# Reading the Interface Between a Nanobody and a MarR-Family Regulator

A single glutamate gives this binding site its character. It sits in a short loop, between an aspartate on one side and a glycine and a proline on the other, and three consecutive residues of the starting binder meet it through their backbones. The target is a DNA-binding transcriptional regulator of the MarR family from Sphingomonadaceae, and the sequence shown may be only one of its domains. The binder is a nanobody, a single antibody domain that reaches its target mainly through three variable loops.

Target sequence: MDVQAYEAPLTKWKATVLDYVRSGVPDLTNRQMALLMLIHMDEGPHTIRGVAKLLKVTKPVITRALNRLTDLRLARRAPNPADKRDVFAVATPEGAEFLQKLQRLSLGHA

Starting nanobody: EVQLVESGGGVVQPGGSLRLSCVASRIFSRNYVMAWYRQTPGNQRDWLATIFGRSNTSYADSVKGRFTVSRDNAKNTVYLQMNSLRPEDTALYYCRDEGTGYWGQGTLVTVSS

Computed backbone of the complex, before any changes:
Amino acid sequence: MDVQAYEAPLTKWKATVLDYVRSGVPDLTNRQMALLMLIHMDEGPHTIRGVAKLLKVTKPVITRALNRLTDLRLARRAPNPADKRDVFAVATPEGAEFLQKLQRLSLGHA
Amino acid sequence: EVQLVESGGGVVQPGGSLRLSCVASRIFSRNYVMAWYRQTPGNQRDWLATIFGRSNTSYADSVKGRFTVSRDNAKNTVYLQMNSLRPEDTALYYCRDEGTGYWGQGTLVTVSS
């Protein structure tokens, strides 16, 4: 059987990824992008433990992803007084703007 | 630039109520996280309550059942309803945008007989 061609949704995604790279913004892993989107698009509270459970990964994986996002100012830690061994991951203006830029790149290929 | 302005502080008798407001000049997301803190002279700011997004809330044990945080997104405003006030609630009250780390200037609450 011949190899099937890729469908339009994937080819649009490829174009978006290429434009993302060309834009020169920081390159995020899939885990970092998922964390960023959860924090900014879903109602909190978001905790390292909660996100780790949701994504079916370990807490250190989310900790490292959150470290990267906070270094870039795309997310921020806030105190969790109810559980001092855990922190809230909260949305930032810079993270919201990053996702709006990603949305604009995606819409440019519609 | 986000600016936060608290209001609604004043003098009230023990057992009384006050409603504090925190107005943000703009919001960057419907998922912004706002918190209330208070400070007495010579002490660090104490966390009181946090509101996540539209309705999810968390409270310090010292105010649970007496204080309620809420928001009105149409007005970019977060509220702290304070009931059954006690002299030890006398403090300067601050709101904080946890996404930016910015503080308001504070509003003074005095509870005295």

Both chains are numbered sequentially from their first residue. Everything below, structures and binding outcomes alike, was computed from modeled complexes of the two proteins; nothing was measured.

The glutamate is Glu43 of the target. In the starting model, the backbones of the binder's Arg54, Ser55 and Asn56 hydrogen-bonded to it, and the Asn56 side chain bonded to the backbone of target Gly44. Nearby, binder Phe52 packed on Gly44, Pro45 and Phe88. The first loop contributed Phe28, against target Ala91, Thr92 and Pro93; Asn31, whose side chain bonded to the backbone of the His40 to Asp42 stretch; and Val33, on Val90. In the third loop, Thr100 packed on Pro93, while Glu98 bonded through its backbone to Arg76 and packed on Ala78. Binder Arg96 sat uncomfortably close to Arg76, positive against positive.

Each design below altered the best binder so far, called the reference.

## Valine 33 and its surroundings

The opening design combined valine 33 to tryptophan, serine 55 to aspartate and glycine 99 to proline. Val33 had packed on target Val90, Ser55 had held Glu43 through its backbone, and Gly99 had only grazed the strand around Arg76 and Val90. As a result of the three substitutions, predicted affinity decreased sharply, and the reference stayed as it was. The model offered no dependable placement for the new residues. One plausible contributor is Asp55, which puts a negative charge beside the negative Glu43, but the three changes cannot be separated.

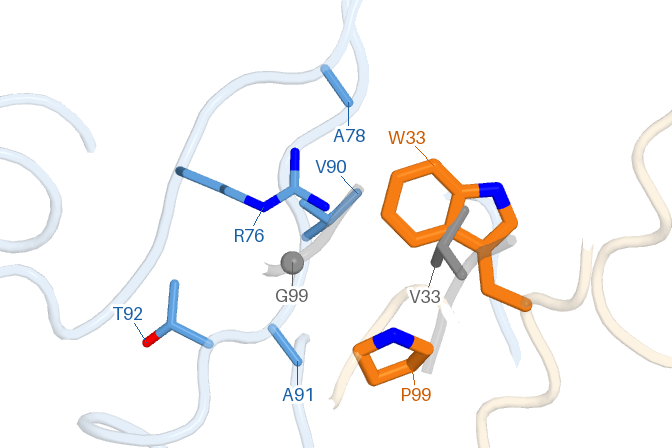
Valine 33 to tryptophan and glycine 99 to proline, with target residues Arg76, Ala78, Val90, Ala91 and Thr92; the old side chains are gray, the new ones orange and the target's residues blue. In every panel, a dashed line is a polar contact in that particular model; some don't hold up in repeat predictions, and the text doesn't count them.

Next came serine 58 to glutamine, alone. Ser58 lies at the far end of the second loop and had no steady contact with the target. Engineered into the reference, glutamine 58 was predicted to tighten binding, and this design became the new reference. The new side chain hydrogen-bonded to target Asn80. Glutamine is longer than serine and still polar, which probably let it reach a partner that serine could not.

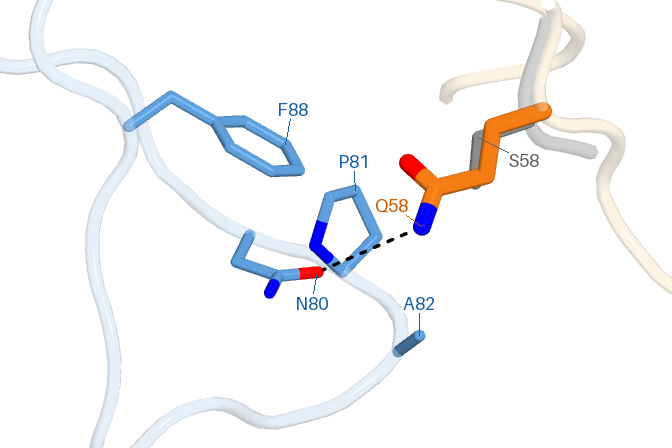
Serine 58 to glutamine, with target residues Asn80, Pro81, Ala82 and Phe88.

Another design made one substitution, valine 33 to threonine, at the position that packed on target Val90. The predicted outcome for engagement of the target was no real change, so the reference was kept. Thr33 still packed on Val90. Threonine is close to valine in size, which likely explains why the contact survived.

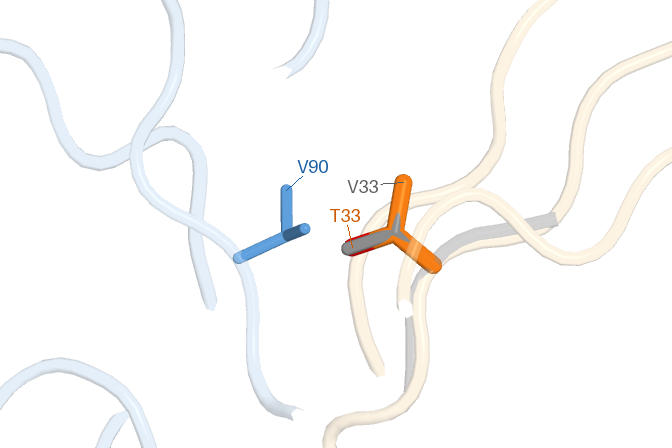
Valine 33 to threonine, with target residue Val90.

The same threonine then returned together with threonine 100 to leucine. Thr100, in the third loop, had packed on target Pro93. With this pair, the binder's predicted hold on the target loosened, and the reference was not replaced. Both new residues kept the packing of their predecessors, but contacts elsewhere moved: Asn31 gave up the backbones of His40 and Met41 for that of Ile39, and Arg54 lost its backbone bond to Glu43. Since threonine 33 alone had made no difference, suspicion falls on leucine 100, whose greater bulk may have disturbed its surroundings.

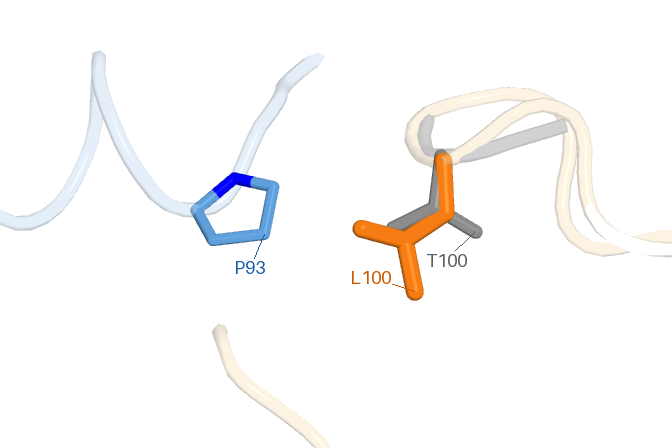
Threonine 100 to leucine, with target residue Pro93.

Serine 29 to threonine was tested by itself. The Ser29 side chain had hydrogen-bonded to the backbone of target His40. The variant was predicted to be no different from the reference in binding, and was not carried forward. Thr29 made only glancing contact with His40, Ala91 and Ala96, and Asn31 again shifted to the backbone of Ile39. The likely reading is that the serine's bond contributed little, or that the shifted contacts made up for it.

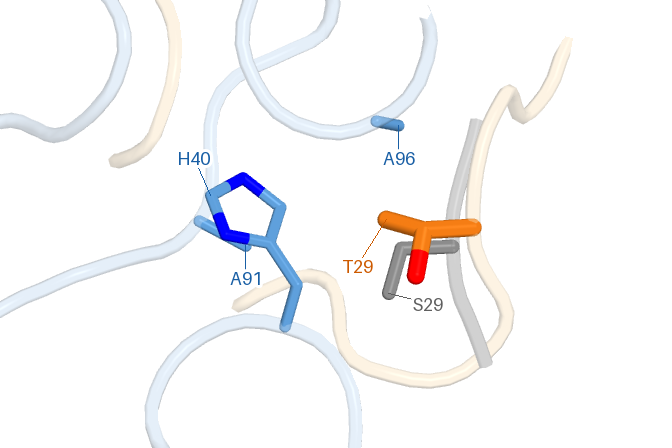
Serine 29 to threonine, with target residues His40, Ala91 and Ala96.

## The second loop against glutamate 43

This design carried phenylalanine 28 to valine, phenylalanine 52 to tyrosine and glycine 53 to arginine. Phe28 had packed on target Ala91, Thr92 and Pro93, Phe52 on Gly44, Pro45 and Phe88, and Gly53 had lightly brushed Glu43. The predicted interaction suffered badly, and the reference stood. No trustworthy arrangement emerged for the altered residues. Attraction between Arg53 and Glu43 should have helped, if anything, so the sheer size of arginine in place of glycine is a likelier problem, though the other two changes may share the blame.

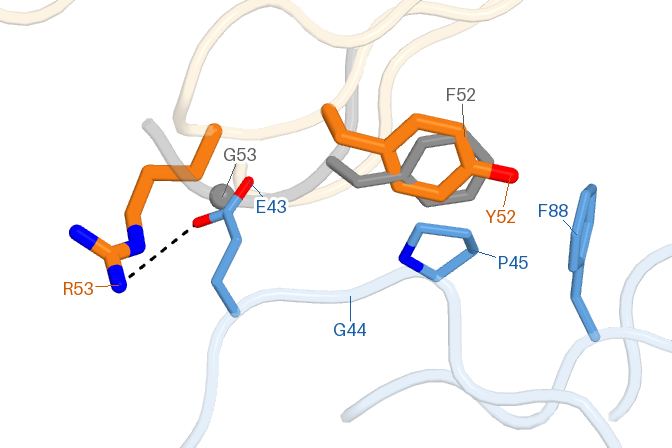
Phenylalanine 52 to tyrosine and glycine 53 to arginine, with target residues Glu43, Gly44, Pro45 and Phe88.

Arginine 54 to lysine followed, alone. Arg54 had touched target Glu43 through a backbone hydrogen bond. As a result of the substitution, predicted affinity held about level, and the reference remained in place. Lys54 made the same bond. That fits the chemistry: the bond comes from the backbone, and lysine keeps arginine's positive charge near an acidic residue.

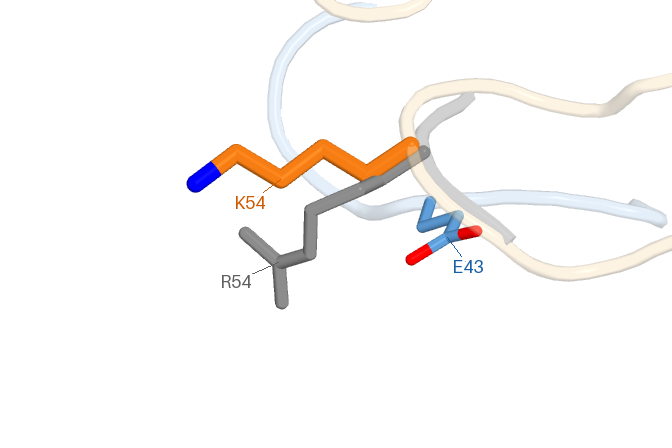
Arginine 54 to lysine, with target residue Glu43.

A triple design took asparagine 31 to threonine, valine 33 to isoleucine and arginine 54 to phenylalanine. In the reference, the Asn31 side chain bonded to the backbone from His40 to Glu43; Val33 packed on Val90, and Arg54 held Glu43 through its backbone. Engineered into the reference, these changes were predicted to loosen binding, and they were dropped. Ile33 and Phe54 kept the old contacts, but Thr31 bonded only to the backbone of His40. Phe28 also lost its packing, while binder Arg26 moved onto Pro93. The shorter threonine's poorer bonding is a reasonable suspect, not an isolated cause.

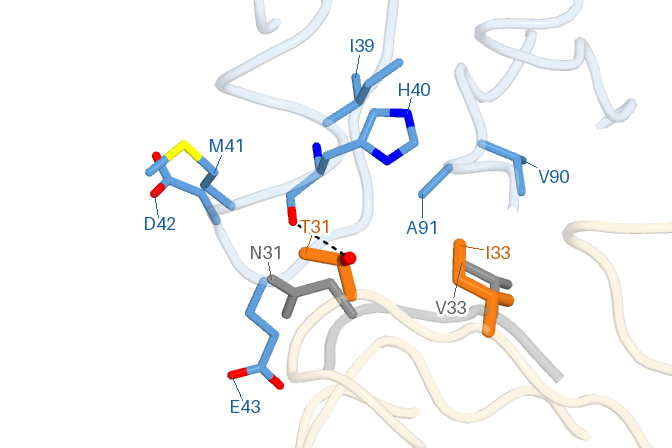
Asparagine 31 to threonine and valine 33 to isoleucine, with target residues Ile39, His40, Met41, Asp42, Glu43, Val90 and Ala91.

Valine 33 to phenylalanine, asparagine 56 to valine and threonine 100 to serine were tried together. Val33 had packed on Val90 and Thr100 on Pro93, while Asn56 had bonded to Glu43 and Gly44 and packed on Glu43 and Pro45. The outcome for predicted engagement of the target was a heavy loss, leaving the reference unchanged. Phe33 actually gained contacts, with Ala78 and Phe88 as well as Val90, and Ser100 still met Pro93. Val56, however, kept only Pro45; Ser55 lost its backbone bond to Glu43, and Phe28 lost part of its packing. Valine's side chain cannot hydrogen-bond, which may account for some of the damage.

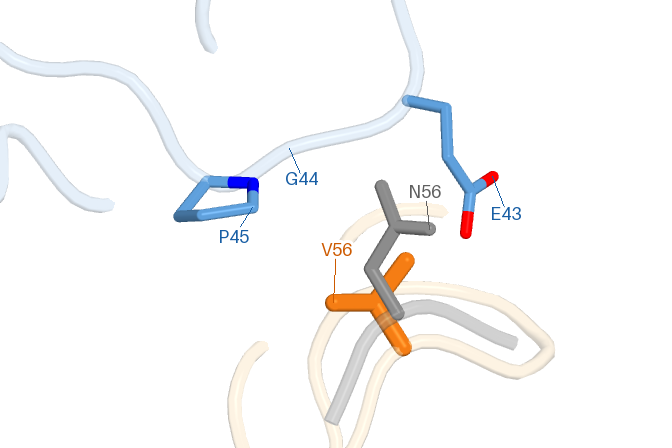
Asparagine 56 to valine, with target residues Glu43, Gly44 and Pro45.

Phenylalanine 52 to tyrosine then reappeared with serine 55 to arginine and arginine 96 to lysine. Phe52 had packed on Gly44, Pro45 and Phe88; Ser55 had bonded to Glu43 through both backbone and side chain; Arg96 had sat near the like-charged Arg76. With these substitutions, the binder's predicted hold on the target loosened, and the reference was retained. Tyr52 reproduced the packing of phenylalanine, and Asn31 added a contact with His40. Arg55, though, scarcely met Glu43, and Lys96 left positive facing positive. The lost bonds at position 55 are the clearest change, so opposite charge alone was apparently not enough there.

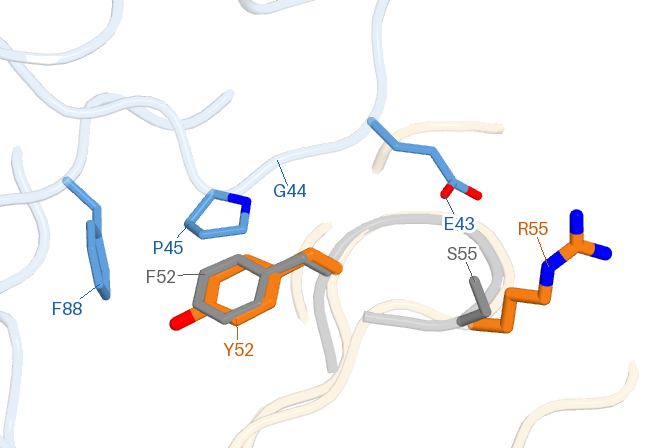
Phenylalanine 52 to tyrosine and serine 55 to arginine, with target residues Glu43, Gly44, Pro45 and Phe88.

## Phenylalanine 28, asparagine 31 and asparagine 56

Phenylalanine 28 to methionine was a lone substitution of the ring that had packed on Ala91, Thr92 and Pro93. The variant was predicted to bind about as well as the reference, which therefore stayed. Met28 had no steady contact with the target, while Asn31 added packing on His40. The contacts do not fully explain why so much lost packing cost so little; this aromatic ring may simply matter less than it appears to.

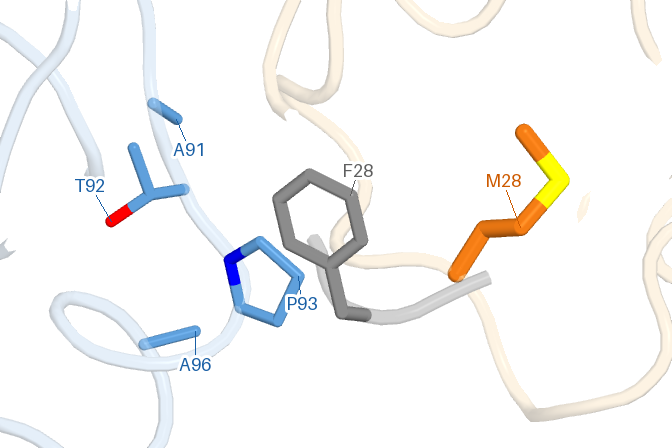
Phenylalanine 28 to methionine, with target residues Ala91, Thr92, Pro93 and Ala96.

Three changes followed together: serine 29 to asparagine, asparagine 31 to tyrosine and threonine 100 to phenylalanine. Ser29 had bonded to the backbone of His40, Asn31 to the backbone from His40 to Glu43, and Thr100 had packed on Pro93. The predicted interaction suffered severely, and the reference was kept. Tyr31 packed broadly on His40 through Glu43 but bonded only to the backbone of Met41. Phe100 still packed on Pro93, Asn29 lost its contact, and Tyr32 took up Ala91 and Thr92 as Phe28 let go. Two bulky aromatic residues may have forced this rearrangement, and the added packing did not compensate.

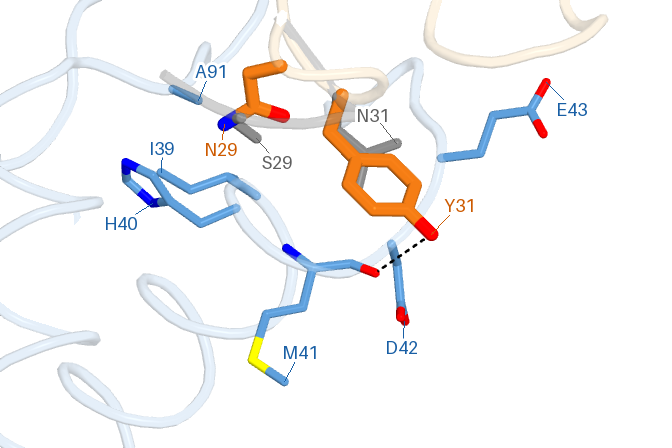
Asparagine 31 to tyrosine and serine 29 to asparagine, with target residues Ile39, His40, Met41, Asp42, Glu43 and Ala91.

Serine 55 to valine was paired with asparagine 56 to isoleucine. Both original residues had bonded to Glu43, and Asn56 also to the backbone of Gly44. As a result of this pair, predicted affinity decreased, and the reference went on unaltered. Val55 kept its backbone bond but lost the one made by the side chain. Ile56 packed on Glu43 and lost all its hydrogen bonds. Nonpolar side chains offer nothing to bond with here, a likely reason for the loss, though the two positions were not separated.

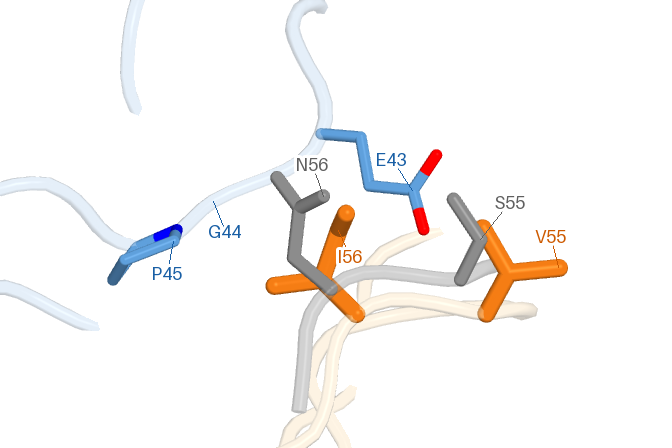
Asparagine 56 to isoleucine and serine 55 to valine, with target residues Glu43, Gly44 and Pro45.

## The second and third loops together

This design joined phenylalanine 52 to isoleucine, threonine 100 to tryptophan and glycine 101 to glutamate. Phe52 had packed on Gly44, Pro45 and Phe88, Thr100 on Pro93, and Gly101 had lightly touched Arg76. Engineered into the reference, the trio was predicted to loosen binding greatly, and it was set aside. The new residues had no reliable modeled position. Glu101 should have attracted Arg76, so the loss more likely stems from exchanging the ring at 52, or from the large tryptophan at 100.

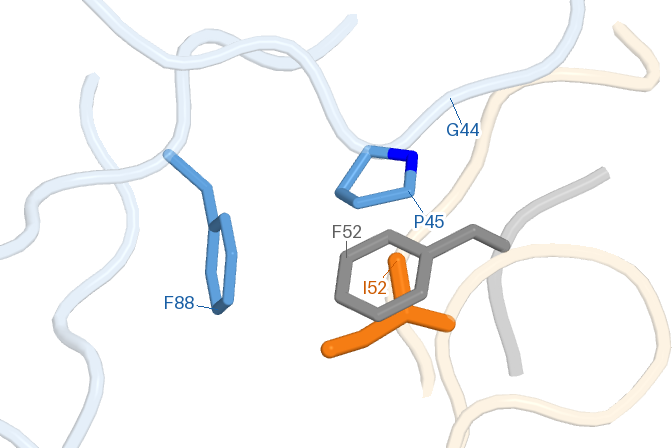
Phenylalanine 52 to isoleucine, with target residues Gly44, Pro45 and Phe88.

Tyrosine 32 to asparagine came with serine 55 to methionine. Tyr32 had no steady contact with the target, and Ser55 held Glu43 through backbone and side chain. The outcome for predicted engagement was an improvement, and the pair was carried forward into a new reference. Asn32 still made no steady contact, and Met55 kept only the backbone bond. The contacts do not explain the gain, and neither substitution can claim it.

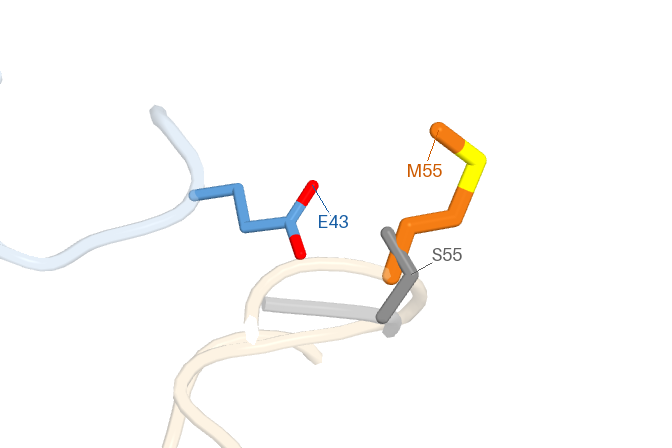
Serine 55 to methionine, with target residue Glu43.

Building on that, valine 33 to threonine was combined with arginine 96 to tyrosine and glycine 101 to isoleucine. Val33 packed on Val90, Arg96 lay close to the like-charged Arg76, and Gly101 barely reached Arg76. With the three substitutions, the binder's predicted hold on the target tightened, and this became the new reference. Thr33 kept its packing, Tyr96 touched Arg76 only lightly, and Ile101 packed on Arg76. Binder Glu98 now formed a salt bridge with Arg76 and packed on Val90. Removing a positive charge beside Arg76 probably helped. Threonine 33 had been neutral alone, so the gain points to positions 96 and 101, without dividing it between them.

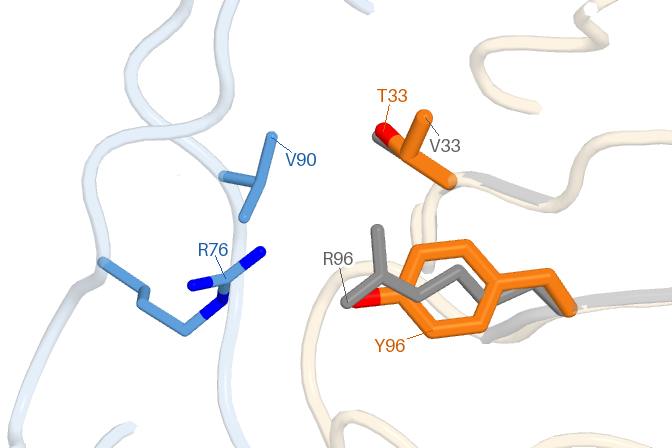
Valine 33 to threonine and arginine 96 to tyrosine, with target residues Arg76 and Val90.

## Phenylalanine 52 through glutamine 58

Phenylalanine 52 to isoleucine, asparagine 56 to valine and glutamine 58 to serine were then introduced at once. Phe52 packed on Gly44, Pro45 and Phe88, Asn56 bonded to Glu43 and Gly44, and Gln58 bonded to Asn80. The variant was predicted to be a far weaker binder than the reference, which was kept. The model could not place the substituted residues with confidence. All three exchanges reduce aromatic or polar character where it had been in use, which likely contributed, in unknown proportions.

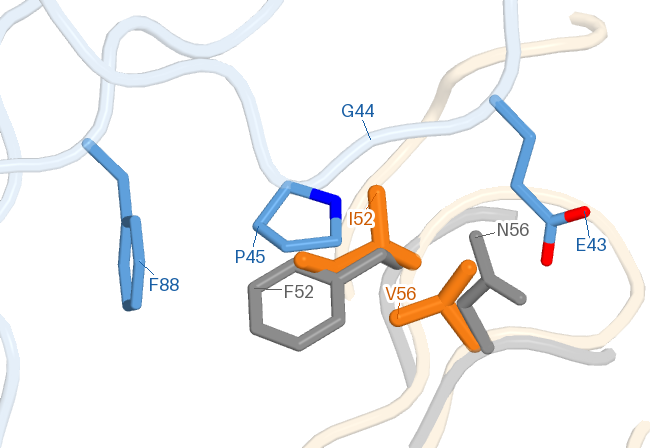
Phenylalanine 52 to isoleucine and asparagine 56 to valine, laid onto the pose of the reference, with target residues Glu43, Gly44, Pro45 and Phe88.

Another design changed glycine 53 to glutamine and arginine 54 to histidine. Gly53 grazed Glu43, and Arg54 bonded to it through its backbone. The predicted interaction between target and variant suffered greatly, and the reference was left intact. Again there was no dependable pose to interpret. Glutamine is much bulkier than glycine, which may be a problem in so close a contact, but histidine 54 cannot be ruled out.

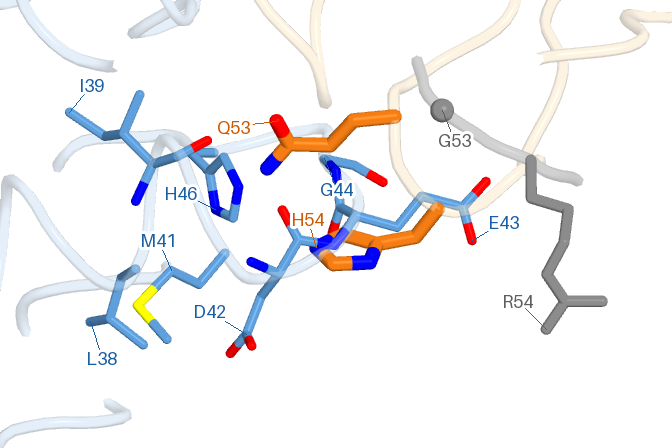
Glycine 53 to glutamine and arginine 54 to histidine, laid onto the pose of the reference, with target residues Leu38, Ile39, Met41, Asp42, Glu43, Gly44 and His46.

## The final design

The best binder overall was the reference that emerged with Thr33, Tyr96 and Ile101. It also carries Asn32, Met55 and Gln58, and it was predicted to bind far better than the starting nanobody, through a confidently modeled interface.

Final nanobody: EVQLVESGGGVVQPGGSLRLSCVASRIFSRNNTMAWYRQTPGNQRDWLATIFGRMNTQYADSVKGRFTVSRDNAKNTVYLQMNSLRPEDTALYYCYDEGTIYWGQGTLVTVSS

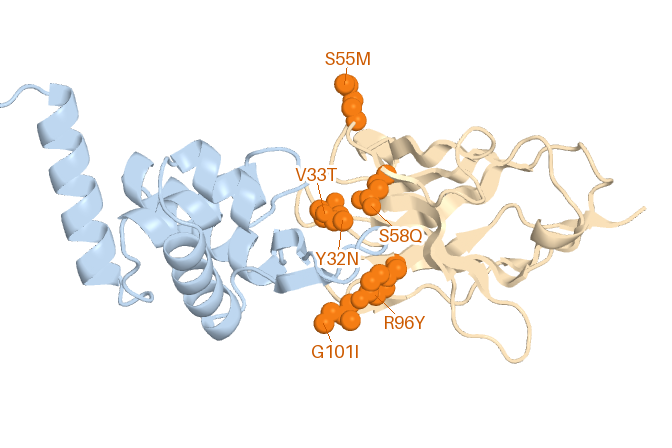
The whole final complex, with the target in pale blue, the binder in pale orange and the side chains that differ from the start as orange spheres.

## What this target wants from a binder

The predictions favor a second loop that stays close to Glu43 through its backbone. Position 56 seems to want asparagine, which bonds to the Glu43 and Gly44 loop; every design with valine or isoleucine there lost, though always alongside other changes. Position 52 favors an aromatic ring against Gly44, Pro45 and Phe88. Tyrosine matched phenylalanine's packing but appeared only in losing combinations, as did isoleucine. Glycine is the safer choice at 53, where both larger residues tried came with large losses. Position 54 tolerates lysine in place of arginine. Position 55 accepted methionine in a winning pair, while aspartate, arginine and valine appeared only in losing groups.

At position 58, a polar side chain long enough to reach Asn80 is the best-supported single gain. Near Arg76, the predictions favor avoiding positive charge at 96, keeping Glu98 free to form its salt bridge, and placing a nonpolar residue at 101.

In the first loop, asparagine 31 is worth keeping for its bonds to the backbone around His40 and Met41. Position 33 needs only a modest side chain against Val90, and valine and threonine serve equally. Position 28 is more forgiving than its packing suggests, since methionine cost nothing. At position 100, small threonine remains the favored partner for Pro93; leucine, phenylalanine and tryptophan all came with losses, and so did serine, in mixed company. Across the site, extra bulk or extra contact was no guarantee of a better prediction.